# Antibody Fv design against a phage tail assembly protein

The target is a phage tail assembly protein from Desulfuromonadia, possibly a single domain of it: MELEIKPSDLYFKYRRNKELRGEPKFTGKPDSSTYDRDDLYDVIPMLSAVMDKLRCQDANVLHRLEELAGDEMPKFITSREEVFDFLVNVMSDMLGQPTGLSTDDVVHEETKP

The starting Fv, with each chain numbered sequentially: VH: EVQLVESGGGLVQPGKSLKLSCEASGFRFYFYRMHWVRQAPGRGLESVAYIKFDGSSTKYADAVKGRFTVSRDNAKNLLFLQMNILKSEDTAMYYCARDLLFLDYWGQGTMVTVSS VL: DIQMTQSPSSLPASLGDRVTINCQASQDINNNLNWYQQKPGKAPKLLIYYANKLKDGVPSRFSGSGSGRDSSFTISSLESEDIGSYYCQQSYSKPYTFGPGTKLEIK

Computed backbone of the complex, before any changes:
């Protein structure tokens, strides 16, 4: 069962995009469009995609991921693909998950997320 | 504001030990891998040690293996380098640097001089 | 460990010149190559990551290229504030290793 993230599950506050009216800006695989860290409808599908990739439903991991994405992610990481790769790599290392996108072994062009 | 502040350098005789510290603030230290990088006077940069964010993995330059030990205390935002059996070639400025994808922030360094 | 080389070791140049610094790794590192600037008495500062991507806040006159074993770094028009030493660094495997550096000086 995939984790369903509601706005009330997040402790950071985000802007709501009136034009989308509750719709995510993307579903499934993150695309190459610019990610908006302050837009709820970018944040929810991103966190959902990352938690799904990590096969994780732990609310503590979700909140840690929210902190990473909101407070510690470098500003030059801007596309949804880059954001997804960054979050998965850092969190999988923290969770002790085997293989994949460890920043120790990842070359962006050779390892596919 | 991100800060990394090294301390513990000084003048020491060959064969002796020193322990360097690096205090981090302004960011969530436990998300970052950490490195010690040194630079001998008038010379280039040389990686010394690496430690994973949870301390579970370390790597060392060949020149310091068996003599130096890197460790971290995530509750106190501290990184350490224990340097044993110091040699004159260990004379250098020692920097700590944080690493998420690359070394994006470095401290100002602490000078270690190994001389008789 | 992956050995890194750099050329030239010293580079006298005039303001406004285009300058290029070359870097080689002892093995294929794909695009896992970063460039740092170090001003005298200061800690190194990251300019370029993943071979060709500019860190936020770095002037656009700086650029990087290359992959595999060979990379280069270019300043399109040298300014007086660009004086210092430049290092390439592989981030393919731990421990990370640096090139020996290039000292950029005004003629």
């Amino acid at each position: 069962m995939e984790l369903e993230i509601k706005p009330s599950d997040l402790y950071f506050k985000y802007r709501r995009n009136k034009e989308l009216r509750g719709e995510p800006k993307f579903t499934g695989k993150p695309d190459s469009s610019t990610y908006d860290r302050d837009d709820l409808y970018d944040v929810i599908p991103m966190l959902s995609a990352v938690m799904d990739k990590l096969r994780c439903q732990d609310a503590n991991v979700l909140h840690r991921l929210e902190e990473l994405a909101g407070d510690e992610m470098p500003k030059f990481i801007t596309s949804r693909e880059e954001v997804f790769d960054f979050l998965v790599n850092v969190m999988s290392d923290m969770l002790g998950q085997p293989t994949g996108l460890s920043t120790d072994d990842v070359v962006h062009e050779e390892t596919k997320p | 504001e991100v800060q990394l502040v090294e301390s513990g350098g000084g003048l020491v005789q060959p064969g002796k030990s020193l322990k360097l510290s690096c205090e981090a603030s302004g960011f969530r230290f436990y998300f970052y891998r950490m490195h010690w990088v040194r630079q001998a006077p008038g010379r280039g940069l040389e990686s010394v040690a690496y430690i994973k964010f949870d301390g579970s993995s370390t790597k060392y330059a060949d020149a310091v293996k068996g003599r130096f030990t890197v460790s971290r205390d995530n509750a106190k935002n501290l990184l350490f380098l224990q340097m044993n059996i110091l040699k004159s070639e260990d004379t250098a400025m020692y920097y700590c640097a944080r690493d998420l994808l690359f070394l994006d922030y470095w401290g100002q360094g602490t000078m270690v001089t190994v001389s008789s | 460990d992956i050995q890194m080389t750099q050329s030239p070791s010293s580079l006298p140049a005039s303001l406004g010149d285009r300058v290029t610094i070359n870097c080689q790794a002892s093995q294929d590192i794909n695009n896992n190559l970063n460039w740092y600037q170090q001003k005298p008495g200061k800690a190194p500062k990251l300019l370029i990551y993943y071979a060709n991507k500019l860190k936020d806040g770095v002037p656009s006159r700086f650029s990087g290229s290359g992959s595999g074993r060979d990379s280069s770094f270019t300043i399109s028009s040298l300014e007086s504030e660009d004086i210092g030493s430049y290092y390439c660094q592989q981030s393919y495997s731990k421990p990370y290793t640096f090139g020996p550096g290039t000292k950029l000086e005004i003629k």

All structures and binding outcomes here are computed predictions, and none has been tested by experiment.

Round 1. The substitutions are VH R28->D / VL D56->T. R28, in CDR-H1, forms salt bridges with target E67 and D71 and a backbone hydrogen bond to E72, while D56, in CDR-L2, grazes target K75 and F76. The variant is expected to be a weaker binder, so the start remains the running best. No reliable pose emerges, but a carboxylate facing three acidic residues would plausibly be repelled.

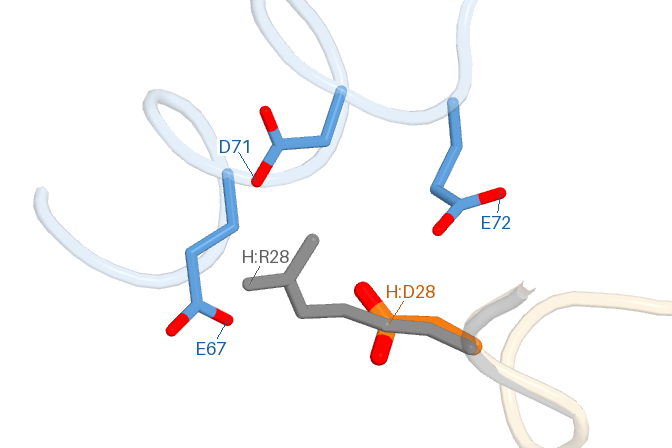
VH R28->D is overlaid on the earlier pose, with the old side chain gray, the new one orange and target E67, D71 and E72 blue. Throughout, dashed lines are the polar contacts of just the one model drawn; the discussion ignores those that don't recur across predictions.

Round 2. Next comes VL Y49->A / VL D56->E. The framework residue Y49 rests against target F76, and D56 only just reaches target K75 and F76. This design is expected to be a much stronger binder and becomes the running best, carrying both substitutions forward. A49 still meets F76, and E56 now lies against K75. The pose shifts, bringing VH L100 onto target L68 and V90, and VH L101 onto target N89. Removing the bulky tyrosine may let CDR-H3 settle against these helical residues, although the two substitutions cannot be credited separately.

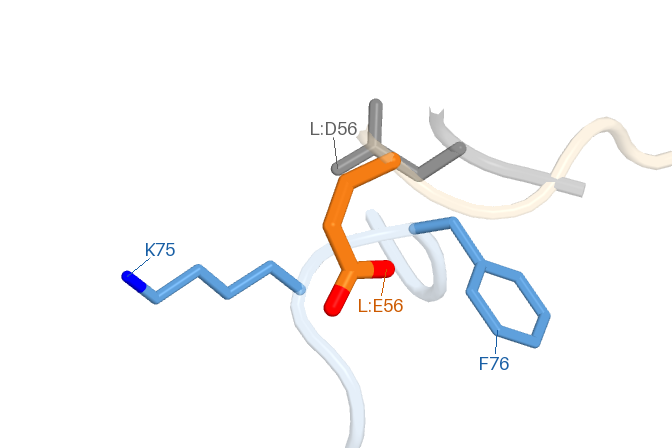
VL D56->E is shown beside target K75 and F76.

Round 3. In VH R28->S / VL Y92->I, serine replaces an arginine that now forms salt bridges with target E67, D71 and E72. Y92, in CDR-L3, hydrogen-bonds to target T103. A much weaker binder is expected, and the pair is dropped. The complex cannot be modelled with confidence. Serine has neither the charge nor the reach of arginine, and isoleucine has no hydroxyl, so either loss could matter.

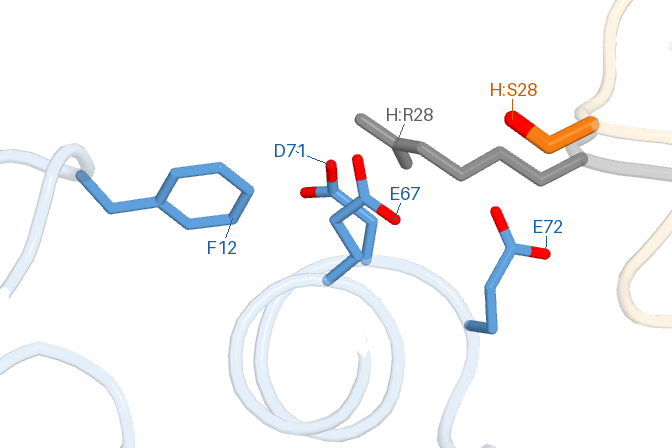
VH R28->S is overlaid on the earlier pose near target E67, D71 and E72.

Round 4. VH R28->T / VL E56->D changes the same salt-bridging arginine and shortens the side chain lying against target K75. The result is expected to bind much more weakly than the running best. T28 packs against target E72 and hydrogen-bonds to it, but the salt bridges are gone. D56 touches target K75 and F76 and hydrogen-bonds to the F76 backbone. Since position 56 gains contacts, the missing positive charge at 28 is the likelier cause.

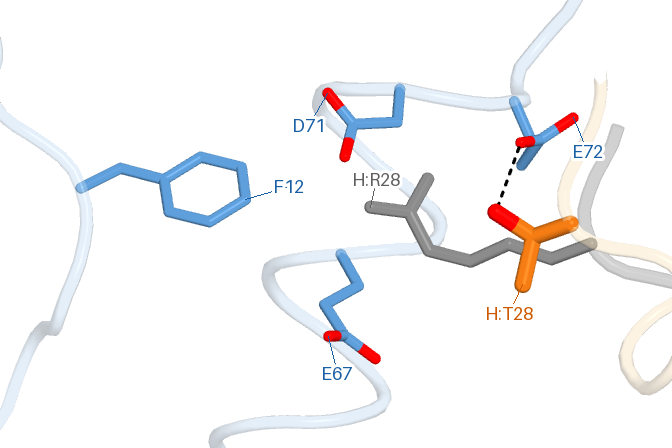
VH R28->T is shown with target E67, D71 and E72.

Round 5. The pair is VH Y30->D / VL E56->D. Y30 leans on target R64 and hydrogen-bonds to E67, and E56 contacts target K75. Predicted binding is about the same, and the running best stands. D30 makes a salt bridge and a backbone hydrogen bond with R64, while D56 stays on K75. However, VH R28 loses some packing and its salt bridge to target E72, so gains and losses may cancel. That D56 is tolerated here points further toward R28 as the cause in round 4.

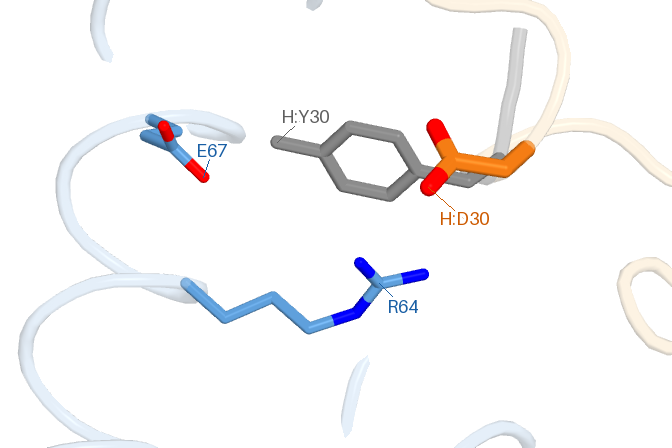
VH Y30->D is shown with target R64 and E67.

Round 6. VH R28->Y / VL S93->A puts an aromatic ring where arginine engages target E67, D71 and E72, and trims a CDR-L3 serine that brushes target D104. This variant is expected to be a far weaker binder and is set aside. There is no dependable pose to inspect, but the result suggests that a large neutral side chain cannot stand in for the arginine either.

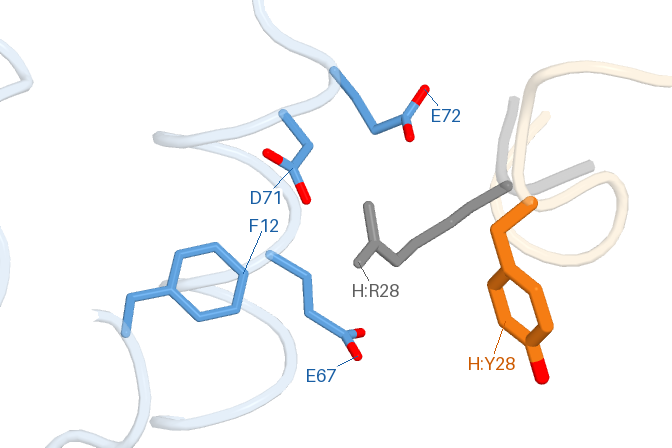
VH R28->Y is overlaid on the earlier pose beside target E67, D71 and E72.

Round 7. Both substitutions in VL A49->R / VL L54->Q lie near target F76, which A49 packs against and L54, in CDR-L2, touches lightly. Expected binding falls sharply, so neither is kept. The Fv cannot be placed with confidence. A long, charged arginine may crowd the phenylalanine where alanine fits, though the glutamine could also contribute.

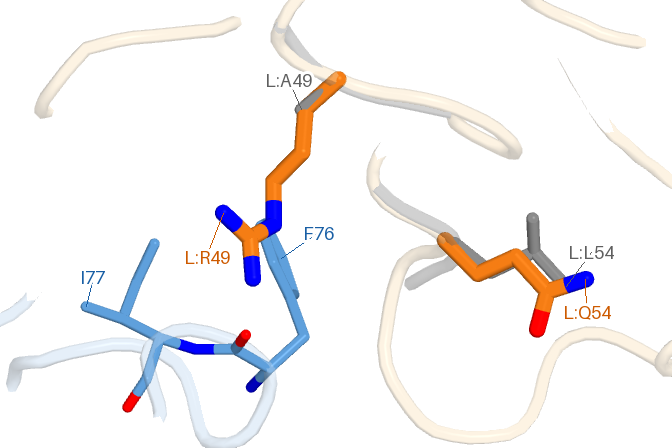
VL A49->R / VL L54->Q is overlaid on the earlier pose near target F76 and I77.

Round 8. This round tests VH Y32->L / VH L100->F. Y32 hydrogen-bonds to target E72, and L100, in CDR-H3, sits among target L68, E72, F86 and V90. The design is expected to be a weaker binder and is not carried forward. In a shifted pose, L32 has no lasting contact, while F100 keeps the leucine's partners and adds target P74. The lost hydrogen bond or the extra bulk may be responsible; touching more residues need not mean fitting better.

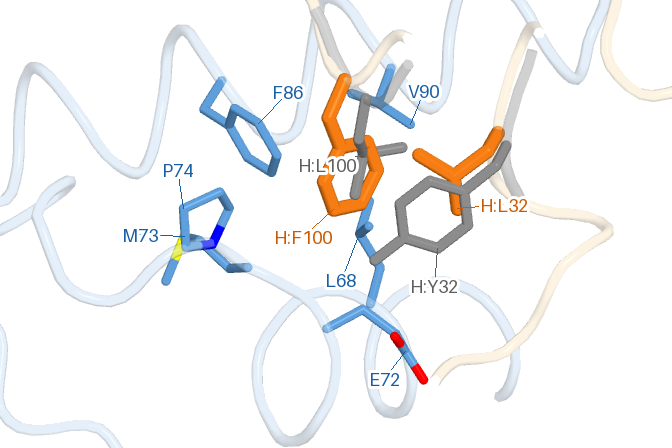
VH Y32->L / VH L100->F is shown among target L68, E72, P74, F86 and V90.

Round 9. VH F31->Y / VH L100->A alters two hydrophobic contacts. F31 lies against target R64, E67, L68, E72 and M94, and L100 against target L68, E72, F86 and V90. The prediction is a much weaker binder, leaving the running best in place. Y31 hydrogen-bonds to E67 but leaves R64, and A100 only skims target P74 and F86. As the pose moves, VH Y30 loses its contacts and VH K52 loses a salt bridge to target D93, despite gains at VH Y32 and VL K53. Alanine probably leaves the hydrophobic patch underfilled, and the new hydroxyl may also disturb CDR-H1.

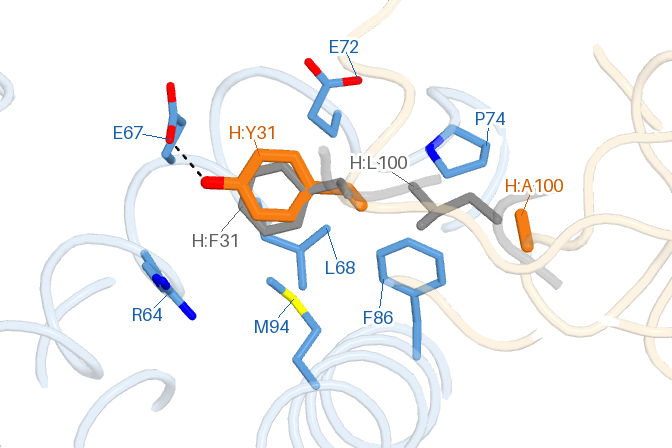
VH F31->Y / VH L100->A is shown with target R64, E67, L68, E72, F86 and M94.

Round 10. In VH F27->N / VH L101->T, the CDR-H1 phenylalanine has only a glancing contact with target E72, whereas the CDR-H3 leucine covers target F86, N89 and V90. Binding is expected to be much weaker, and the pair is discarded. The pose changes, N27 makes no stable contact, and T101 retains only F86. Threonine is probably too small and polar for this surface. Losing F27 could also alter the shape of its loop.

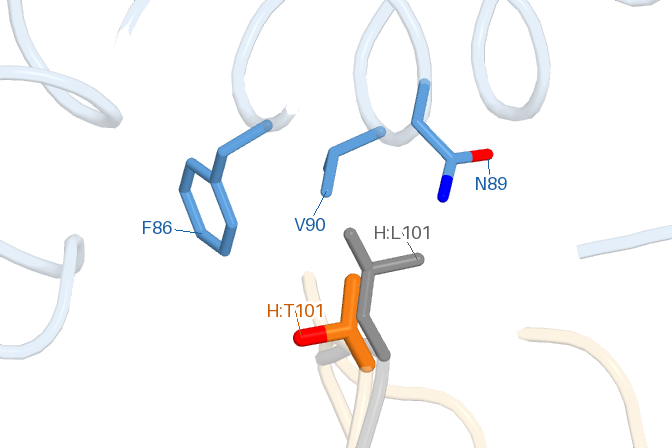
VH L101->T is shown against target F86, N89 and V90.

Round 11. VL A49->G / VL S93->D removes the methyl group resting on target F76 and places an acid where serine grazes target D104. The variant is expected to bind about as well as the running best, which is retained. With a shift in pose, G49 scarcely reaches F76 and VL D93 has no steady partner. VL L46 now packs against F76, perhaps making up for the missing methyl.

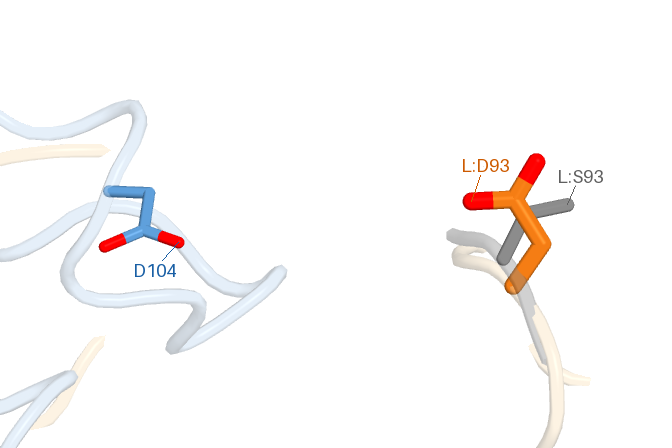
VL S93->D is shown near target D104.

Round 12. The substitutions are VH L100->Q / VL S93->E. L100 contacts target L68, E72, F86 and V90, and S93 sits at the edge of target D104. This design is expected to be a much weaker binder and is dropped. No trustworthy pose is available. Because an acid at VL 93 is tolerated in round 11, the likelier problem is a polar amide on a largely hydrophobic patch.

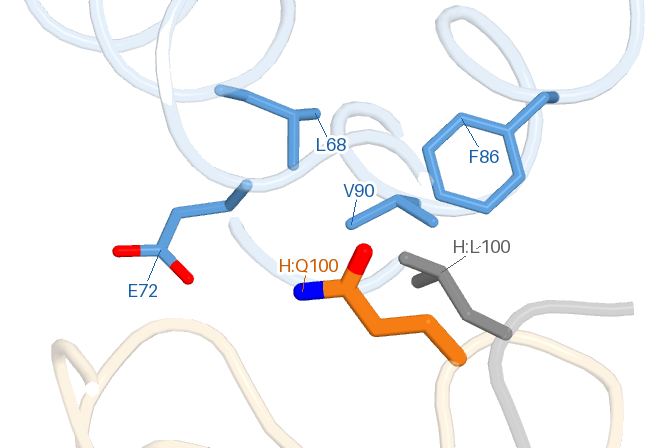
VH L100->Q is shown with target L68, E72, F86 and V90.

Round 13. VH F53->I / VL Y92->H replaces a CDR-H2 ring lying on target D93 and M94, along with the tyrosine that hydrogen-bonds to target T103. Much weaker binding is predicted, so the running best stays. I53 touches the same residues in a shifted pose, while H92 makes no persistent contact. The lost T103 bond is a plausible cause, though a branched side chain at 53 may also fit less well than a flat ring.

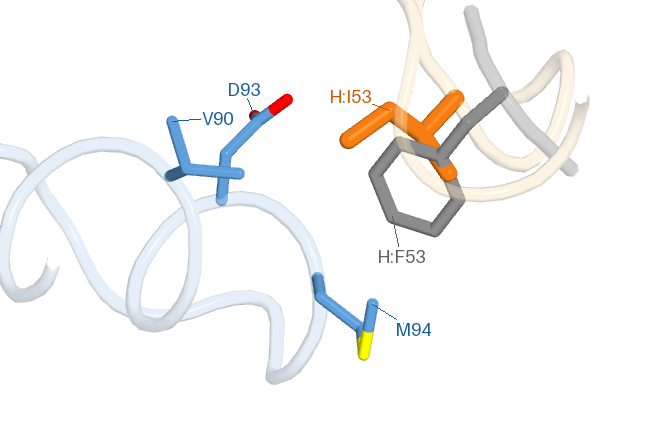
VH F53->I is shown beside target V90, D93 and M94.

Round 14. Next is VH F53->Y / VL K94->S. F53 rests on target D93 and M94, and K94, in CDR-L3, holds target D104 through a salt bridge and a backbone hydrogen bond. Expected binding is essentially unchanged, and the pair is not adopted. Y53 keeps the ring's contacts, while S94 keeps the backbone bond and trades the salt bridge for a hydrogen bond. A positive charge at VL 94 therefore seems dispensable.

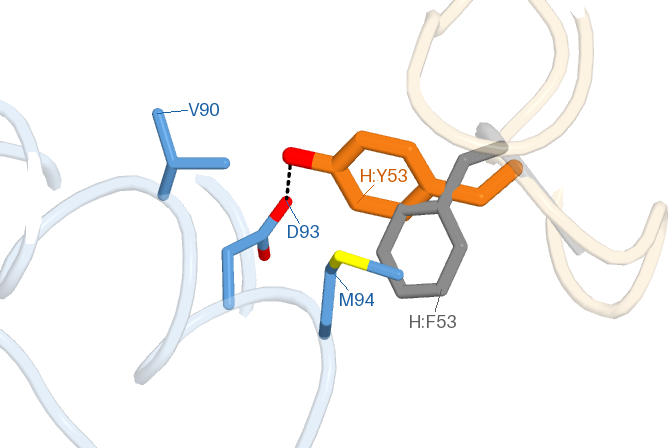
VH F53->Y is shown beside target V90, D93 and M94.

Round 15. VH L101->F / VL K94->T changes the leucine on target F86, N89 and V90 and the lysine paired with target D104. The variant is expected to be a stronger binder and becomes the running best. F101 packs against target N89, V90 and D93, while VH F102 picks up F86. T94 keeps the backbone bond to D104 and replaces the salt bridge with a hydrogen bond and packing. There are costs: VH L100 leaves target L68 and E72, and VH R33 loses its salt bridge to target D93. Better packing at either substituted site could explain the net gain.

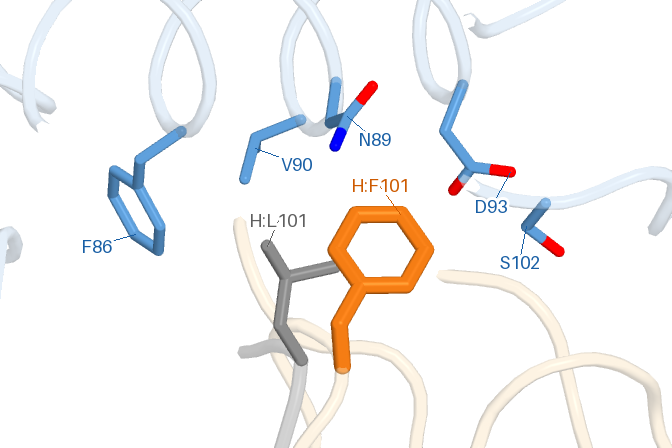
VH L101->F is shown with target F86, N89, V90 and D93.

Round 16. In VH R33->K / VL Y92->H, the old CDR-H1 arginine forms a salt bridge with target D104. The tyrosine now packs against target T103 and makes a backbone hydrogen bond to S102. A weaker binder is expected, and neither substitution is kept. K33 pairs with target D93 instead, H92 only brushes target L101 and S102, and VH F102 loses target F86. Both substitutions appear to loosen the hold on the target loop around T103.

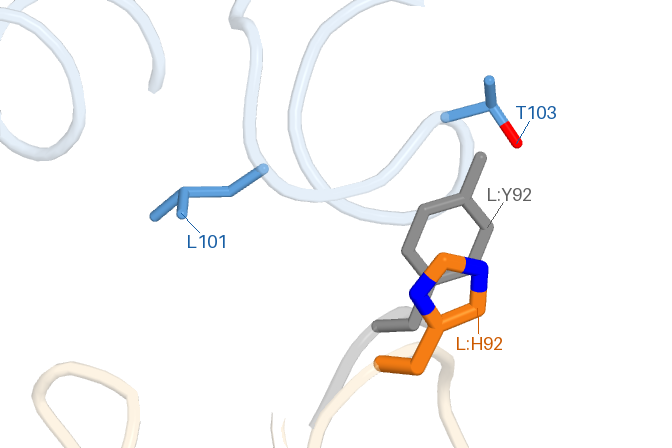
VL Y92->H is shown near target L101 and T103.

The overall best is the round 15 design, which carries VH L101->F / VL Y49->A / VL D56->E / VL K94->T. Its interface is modelled with confidence, and it is expected to be a much stronger binder than the start.

Its sequence is: VH: EVQLVESGGGLVQPGKSLKLSCEASGFRFYFYRMHWVRQAPGRGLESVAYIKFDGSSTKYADAVKGRFTVSRDNAKNLLFLQMNILKSEDTAMYYCARDLFFLDYWGQGTMVTVSS VL: DIQMTQSPSSLPASLGDRVTINCQASQDINNNLNWYQQKPGKAPKLLIAYANKLKEGVPSRFSGSGSGRDSSFTISSLESEDIGSYYCQQSYSTPYTFGPGTKLEIK

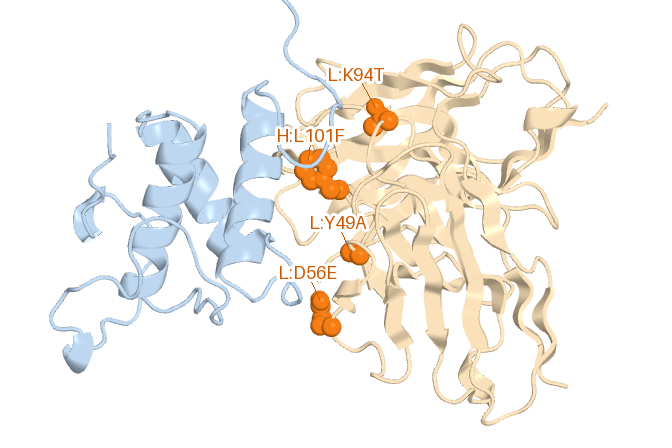
The final complex is shown with the target pale blue, the binder pale orange and the side chains that differ from the start as orange spheres.

The predictions favor arginine at VH 28, facing target E67, D71 and E72, with VH F31 packing alongside and VH Y32 hydrogen-bonding to E72. Around target F86 and V90, they favor a hydrophobic CDR-H3, with leucine at VH 100 and phenylalanine at VH 101, supported by the unvaried VH F102. Either phenylalanine or tyrosine suits VH 53 near target M94. Beside target F76, a small residue is preferred at VL 49, while VL 56 accepts either acid. The target loop from S102 to D104 is best served by VL Y92, VH R33 and a hydrogen-bonding residue such as threonine at VL 94.

The predictions argue against acidic or neutral replacements at VH 28, small or polar residues at VH 100 and 101, bulk at VL 49 and histidine at VL 92. Because every round changes two residues, each of these single-position preferences remains an inference.